Engineer: This site on a universal stress protein from Rubritalea combines an exposed strand edge, greasy side chains and scattered charges. How does a 93-residue minibinder satisfy all of them?

The target sequence is: MKTIVVAIDFSHGTERILKAASKLAKVLQEHVYLVHVIDDTPLYTMYGMYPEEIPAMAEYRELASERAKLKMEEAKTSLEGMGVAVVSEVLDGQPQAAIMDFAAKVATDMVIVGTHGHSAIGSVLMGSVASGLVRQAKVPVLVVPCEN

The starting binder is: SNYNKEYNVDFFYFLGLGPVDKEQAKKAFRILSKMIDEIEKEDFDGKEEVLKLAKKIKKLLEKLIKEDLSDKEKEEIKEEIKKLSQEVIKILE

The two are predicted to dock like this:
Amino acid sequence: MKTIVVAIDFSHGTERILKAASKLAKVLQEHVYLVHVIDDTPLYTMYGMYPEEIPAMAEYRELASERAKLKMEEAKTSLEGMGVAVVSEVLDGQPQAAIMDFAAKVATDMVIVGTHGHSAIGSVLMGSVASGLVRQAKVPVLVVPCEN
Amino acid sequence: SNYNKEYNVDFFYFLGLGPVDKEQAKKAFRILSKMIDEIEKEDFDGKEEVLKLAKKIKKLLEKLIKEDLSDKEKEEIKEEIKKLSQEVIKILE
């Protein structure tokens, strides 16, 4: 069965991404892998903290994972309600790499991702994940602008 | 916002092609062809211009599939596809 991979971050733009994904999955007659990446880029790398200075890291990751699973079930149910067959996955790691690795693993036909930024001001503004996927992915990437 | 409009063309935004090969171009061509068919079924402001631009992108993808192009020619086509995709988004906003 052919599939599309749809990556979400549970932002305000998620509903737009799900709607676009449902329409495209129906048109292509494909199933959806709905994915979310828990970005485990260490806070110590971003904020200059050493690993031993983050004593609750394991607990933070467990809470983040539990919250992500709950939100993923909500998004999956919403997308299934639009008439699409969905398999959901919560991934860990650097988002671009995790999405690319998963897309290759399931041999997907395309990846759908959203943006964060100014999609309504005459250009598509892409975050680092979307722009990296556009340059590096070995399948077509559909970028959905997120408006608010 | 565009999200609240009666017609649903939001899924035609930006197609990225990453490293260029014929397999990726074939997938994009198939997907875009299906999207064009769906756009033709809807009525909205700018439909004719969107279809014109989408068909230009489709023709460029066909070149990537059928012709033995240099790396420079492939990159030029990818850049043109990017520009045309941005024009479509601008009409739909």

Analyst: It begins by pairing a strand with target V141 and V143 and laying its first helix across target L24, L28 and P140. Every structure and effect here comes from computational prediction, not measurement.

Engineer: Each step alters the best binder so far, the parent sequence. Does R30N, in the first helix, bind more tightly or more loosely?

Analyst: More loosely, by prediction. Arginine forms salt bridges with target E30 and D109, despite target K2 nearby. Short, neutral asparagine makes no lasting contact, so the lost charge pairing probably matters.

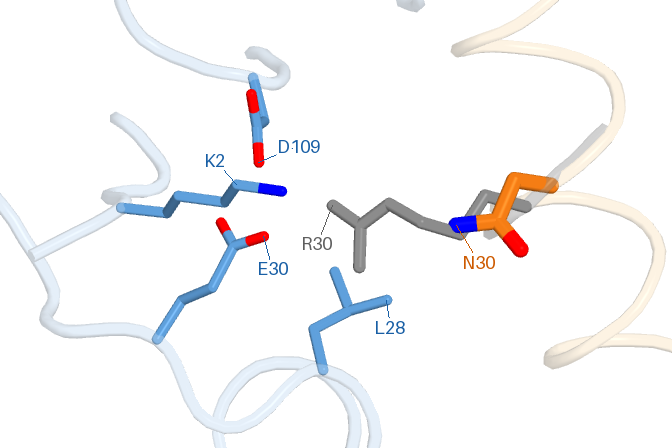
R30N near target E30 and D109, with the old side chain gray, the new one orange and target residues blue. Each close-up shows one of several predicted models, with close polar atoms joined by dashes; the text counts only contacts that most of the models share.

Engineer: Is G16K, in the strand, together with I31S, in the first helix, an improvement?

Analyst: No, a large predicted regression. Binder G16 hydrogen-bonds to the target V141 backbone, and I31 rests against target L28 and M110. The variant cannot be placed reliably, and neither substitution can be blamed alone.

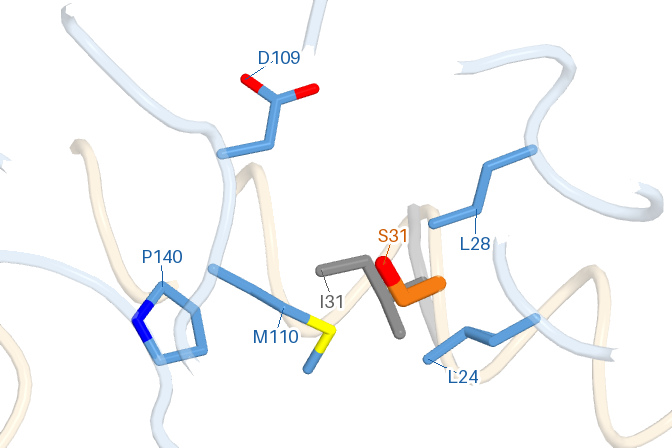
I31S overlaid on the parent's pose, near target L28 and M110.

Engineer: What would you expect from G18R, in the loop after the strand?

Analyst: Weaker binding, likely. Glycine's backbone hydrogen bond to target V134 disappears, and arginine only grazes target A137. The loop may need glycine's conformational freedom.

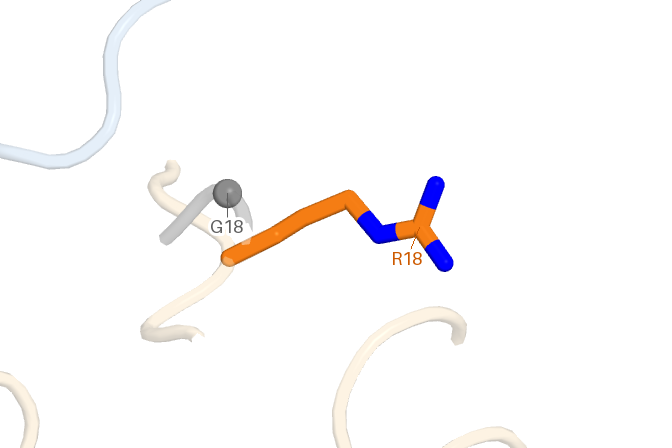
G18R, with the parent overlaid on the new pose.

Engineer: Does A28V, in the first helix, gain affinity?

Analyst: No, predicted affinity falls sharply. Valine touches target P140 as alanine does, but the binder shifts and its Q24 loses target A137, K138 and V139. There seems to be little room for branching.

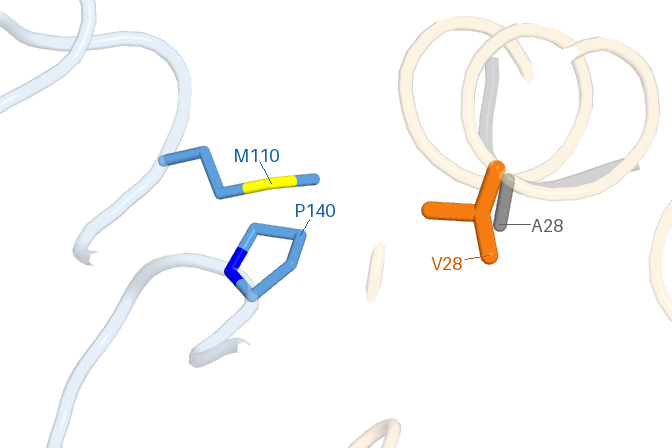
A28V near target M110 and P140, with the parent overlaid on the new pose.

Engineer: Your verdict on I31L alone: help, hindrance or neither?

Analyst: A major hindrance in the prediction, leaving no dependable binding arrangement. Leucine is equally greasy but branches farther out, so the fit against target L28 and M110 probably depends on shape.

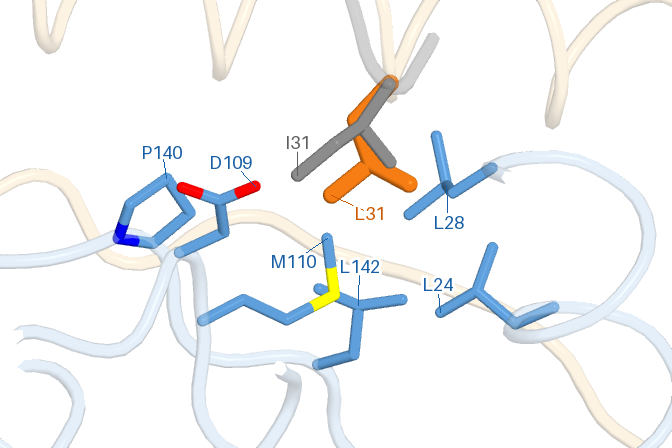
I31L among target L24, L28, M110 and P140.

Engineer: True or false: G18W with K27D, in the first helix, boosts affinity.

Analyst: False; predicted affinity drops steeply, with no trustworthy placement. Binder K27 hydrogen-bonds to the target T108 backbone and lies against target D109 and P140. Aspartate might repel that acid, or tryptophan might disrupt the loop's bond to target V134; their effects are inseparable here.

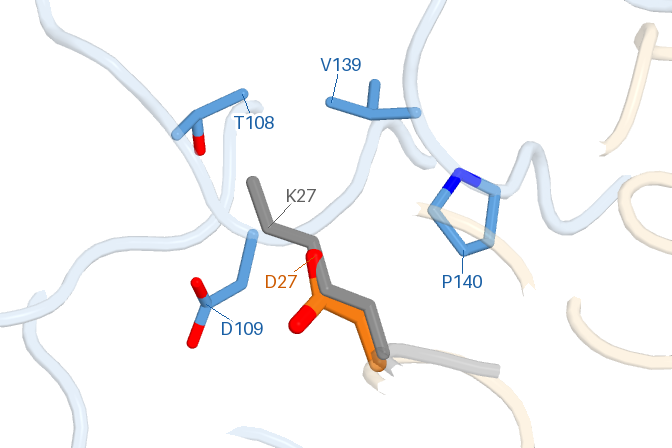
K27D overlaid on the parent's pose, near target T108, D109 and P140.

Engineer: Is G16S tighter or looser than the parent sequence?

Analyst: Far looser, as modelled. Glycine pairs with target V141, whereas the serine variant finds no convincing pose. A hydroxyl may be poorly accommodated between target V134 and V141.

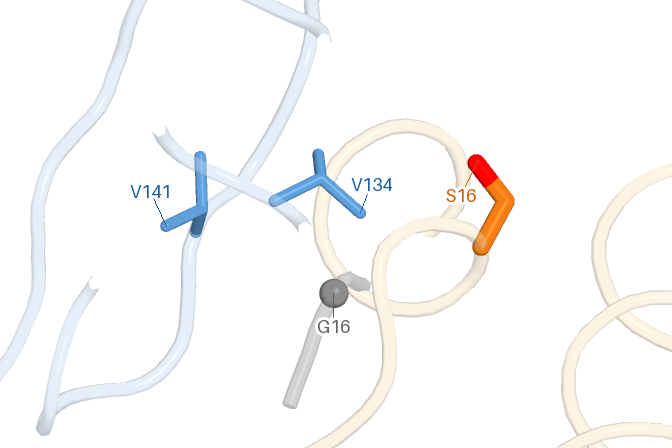
G16S overlaid on the parent's pose, beside target V134 and V141.

Engineer: Does F11I, in the loop before the strand, improve binding?

Analyst: No, it is a predicted regression. Phenylalanine covers target A20 and K23; isoleucine meets target L24 instead, while binder M35 loses that leucine and binder K34 loses target L28. A broad ring apparently suits this helix face better.

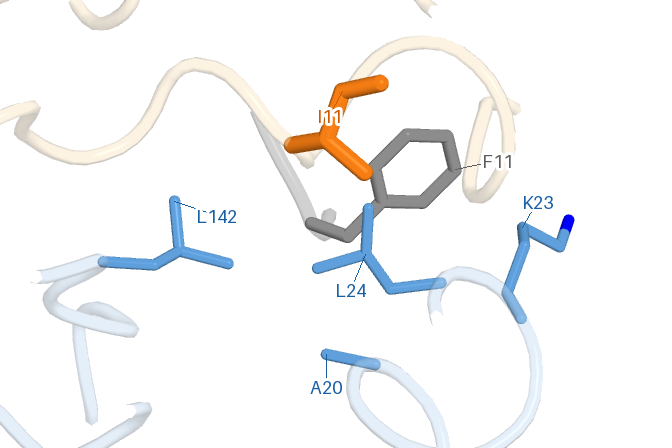
F11I near target A20, K23 and L24.

Engineer: What should I expect from N2G, near the binder's N-terminus, with I31T?

Analyst: Expect much weaker binding. Glycine gives up only a glancing contact with target E147. Threonine keeps target M110 but loses target L28, making it the likelier cause, though this pair cannot prove that.

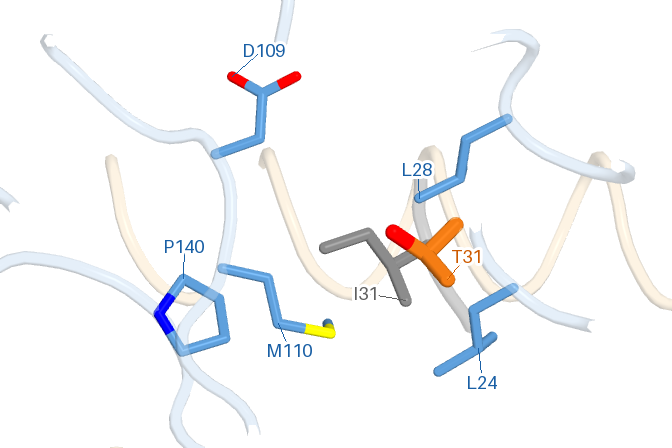
I31T near target L28 and M110.

Engineer: Is there an affinity gain from F14Y, in the strand, plus Q24V, in the first helix?

Analyst: Yes, predicted affinity improves, and both enter the parent sequence. Tyrosine keeps phenylalanine's contacts with target V134 and V143, backbone bond included, and adds target M126. Valine gives up glutamine's hydrogen bonds to the backbone of target A137 and V139 but still lies against target K138, V139 and P140. Extra nonpolar contact may compensate, though neither substitution earns individual credit.

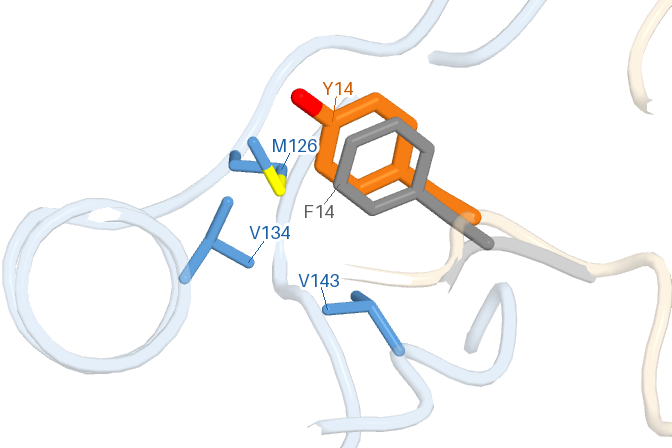
F14Y beside target M126, V134 and V143.

Engineer: Does L32I, in the first helix, help or hinder?

Analyst: Neither, really, by prediction. Neither side chain steadily engages the target, which probably explains the tolerance. The parent sequence stays.

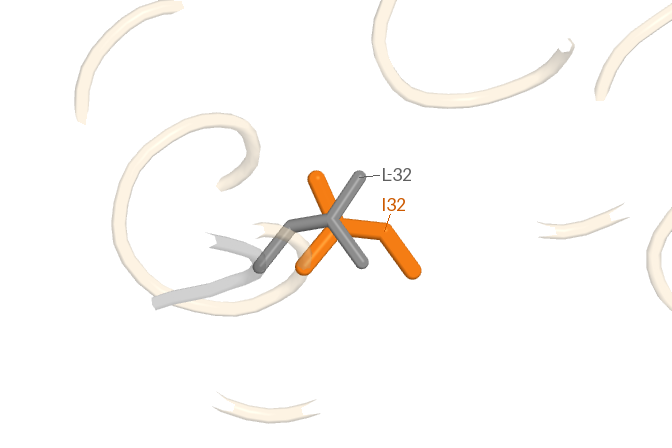
L32I, with no target residue close enough to draw.

Engineer: True or false: P19E, in the loop after the strand, raises affinity.

Analyst: False; computed affinity stays about level, so proline remains. It touches target Q136 and K138, and glutamate holds neither, suggesting those contacts contribute little.

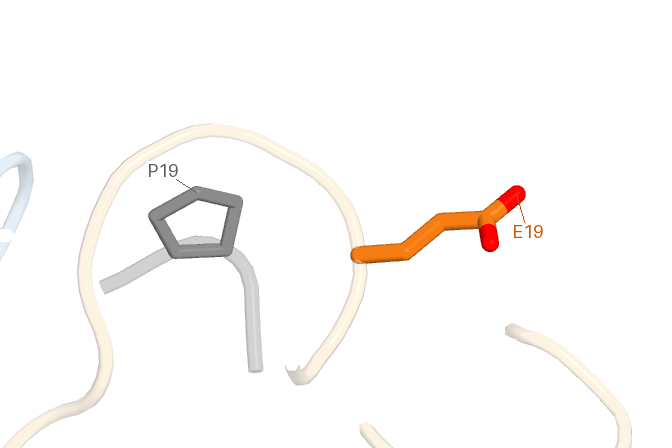
P19E, with the parent overlaid on the new pose.

Engineer: Is K5R, near the N-terminus, with P19K tighter or looser?

Analyst: Neither; predicted affinity roughly matches the parent sequence, which is kept. Arginine loses a faint contact with target K23. Binder K19 retains target Q136 and adds a backbone bond to target A137, but brings positive charge near target K138. These effects may cancel.

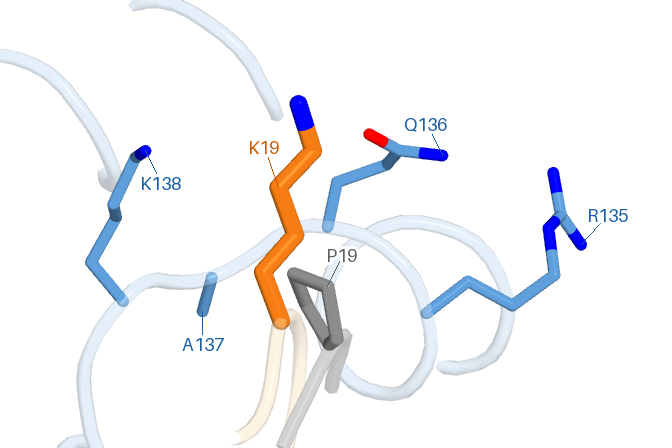
P19K near target Q136, A137 and K138.

Engineer: Is Y13K, just before the strand, with E38H, in the first helix, an improvement?

Analyst: No, a severe regression in the prediction. Tyrosine hydrogen-bonds to target R16 and covers target V144 and P145, all of which lysine loses. Histidine touches target V27 as glutamate does. The missing ring is the likelier cause, but it is not isolated.

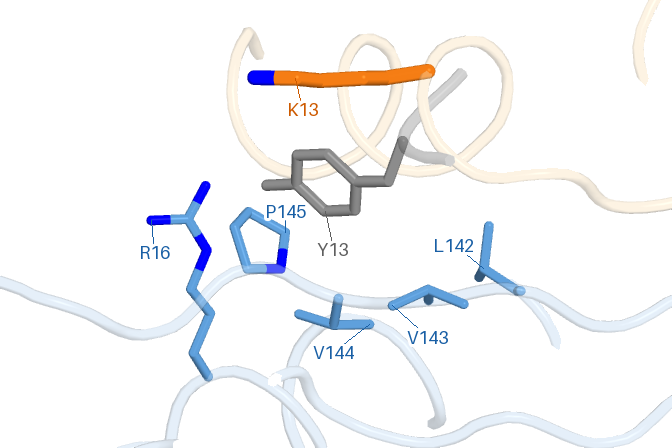
Y13K near target R16, V144 and P145.

Engineer: What would you expect from K5D?

Analyst: Expect roughly unchanged binding, so it is not adopted. A slight brush with target K23 becomes a hydrogen bond involving backbone, while binder Y14 loses target M126. This peripheral position seems indifferent to charge.

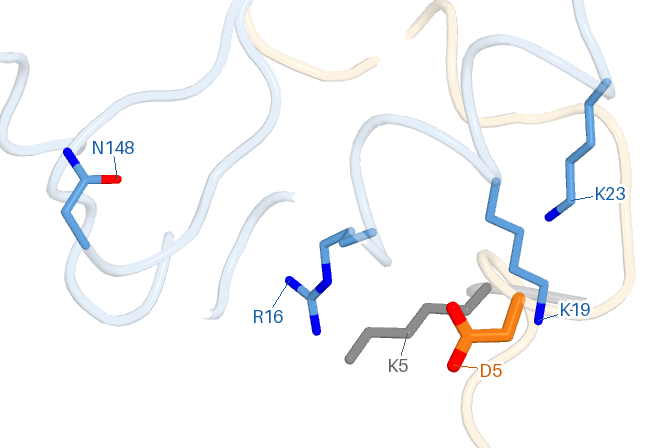
K5D near target K19 and K23.

Engineer: Is G16L a gain-of-affinity substitution?

Analyst: Yes, predicted affinity rises greatly, and it joins the parent sequence. Leucine preserves the backbone bond to target V141 and adds a side chain against target V134. Binder Y13 settles against target R16 and A20, while binder Y14 trades side-chain contact with target M126 and V143 for target P145. The site probably rewards nonpolar bulk, consistent with the poor showing of the serine and lysine variants, although those have an earlier parent.

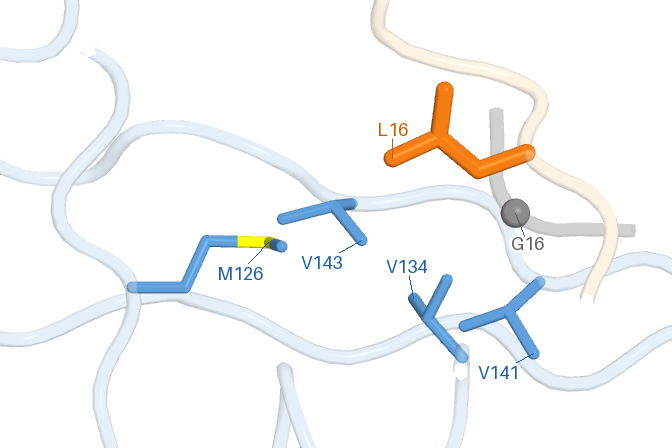
G16L among target M126, V134, V141 and V143.

Engineer: And your verdict on D10E, in the loop before the strand?

Analyst: A large predicted hindrance. Aspartate only skims target K19 and A20, and glutamate only skims target R16. Elsewhere, binder L15, L17 and V24 lose target L142, P140 and V139, respectively. The local contacts do not explain so large an effect.

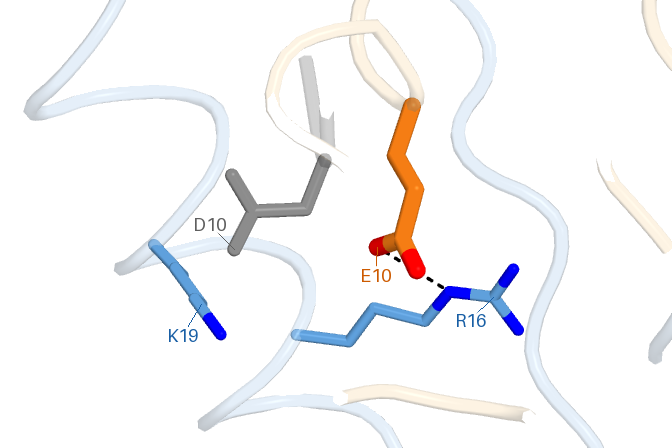
D10E near target R16 and K19.

Engineer: Which design comes out best?

Analyst: The one carrying F14Y, Q24V and G16L, with a confidently modelled interface and far better predicted binding than the start.

Its sequence is: SNYNKEYNVDFFYYLLLGPVDKEVAKKAFRILSKMIDEIEKEDFDGKEEVLKLAKKIKKLLEKLIKEDLSDKEKEEIKEEIKKLSQEVIKILE

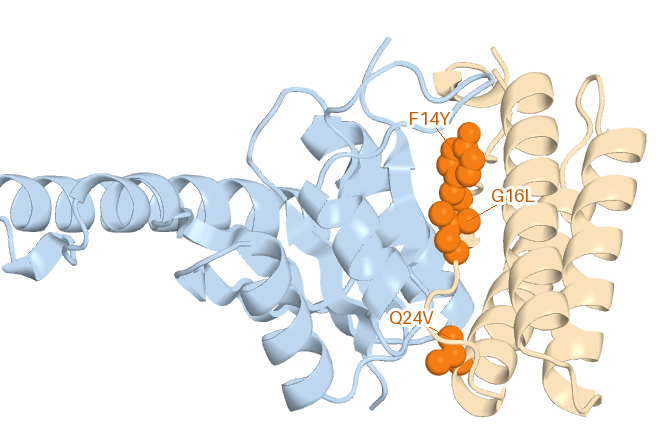
The final complex, with the target pale blue, the binder pale orange and the changed side chains as orange spheres.

Engineer: So what does this target want?

Analyst: The predictions favor a strand paired with target V141 and V143, with leucine at binder position 16 against target V134 and glycine retained at 18. They favor aromatic rings at binder 11, 13 and 14, with 11 over target A20 and K23 and the others near target P145. In the binder's helix, they favor small A28 against target P140, I31 against target L28 and M110, and R30 facing target E30 and D109. Binder K27 fits beside that aspartate and V24 beside target P140, though neither is tested alone.

Binder positions 5, 19 and 32 appear tolerant. The predictions argue against polar side chains at binder 16, added bulk at 18 or 28, and even the conservative-looking I31L and D10E.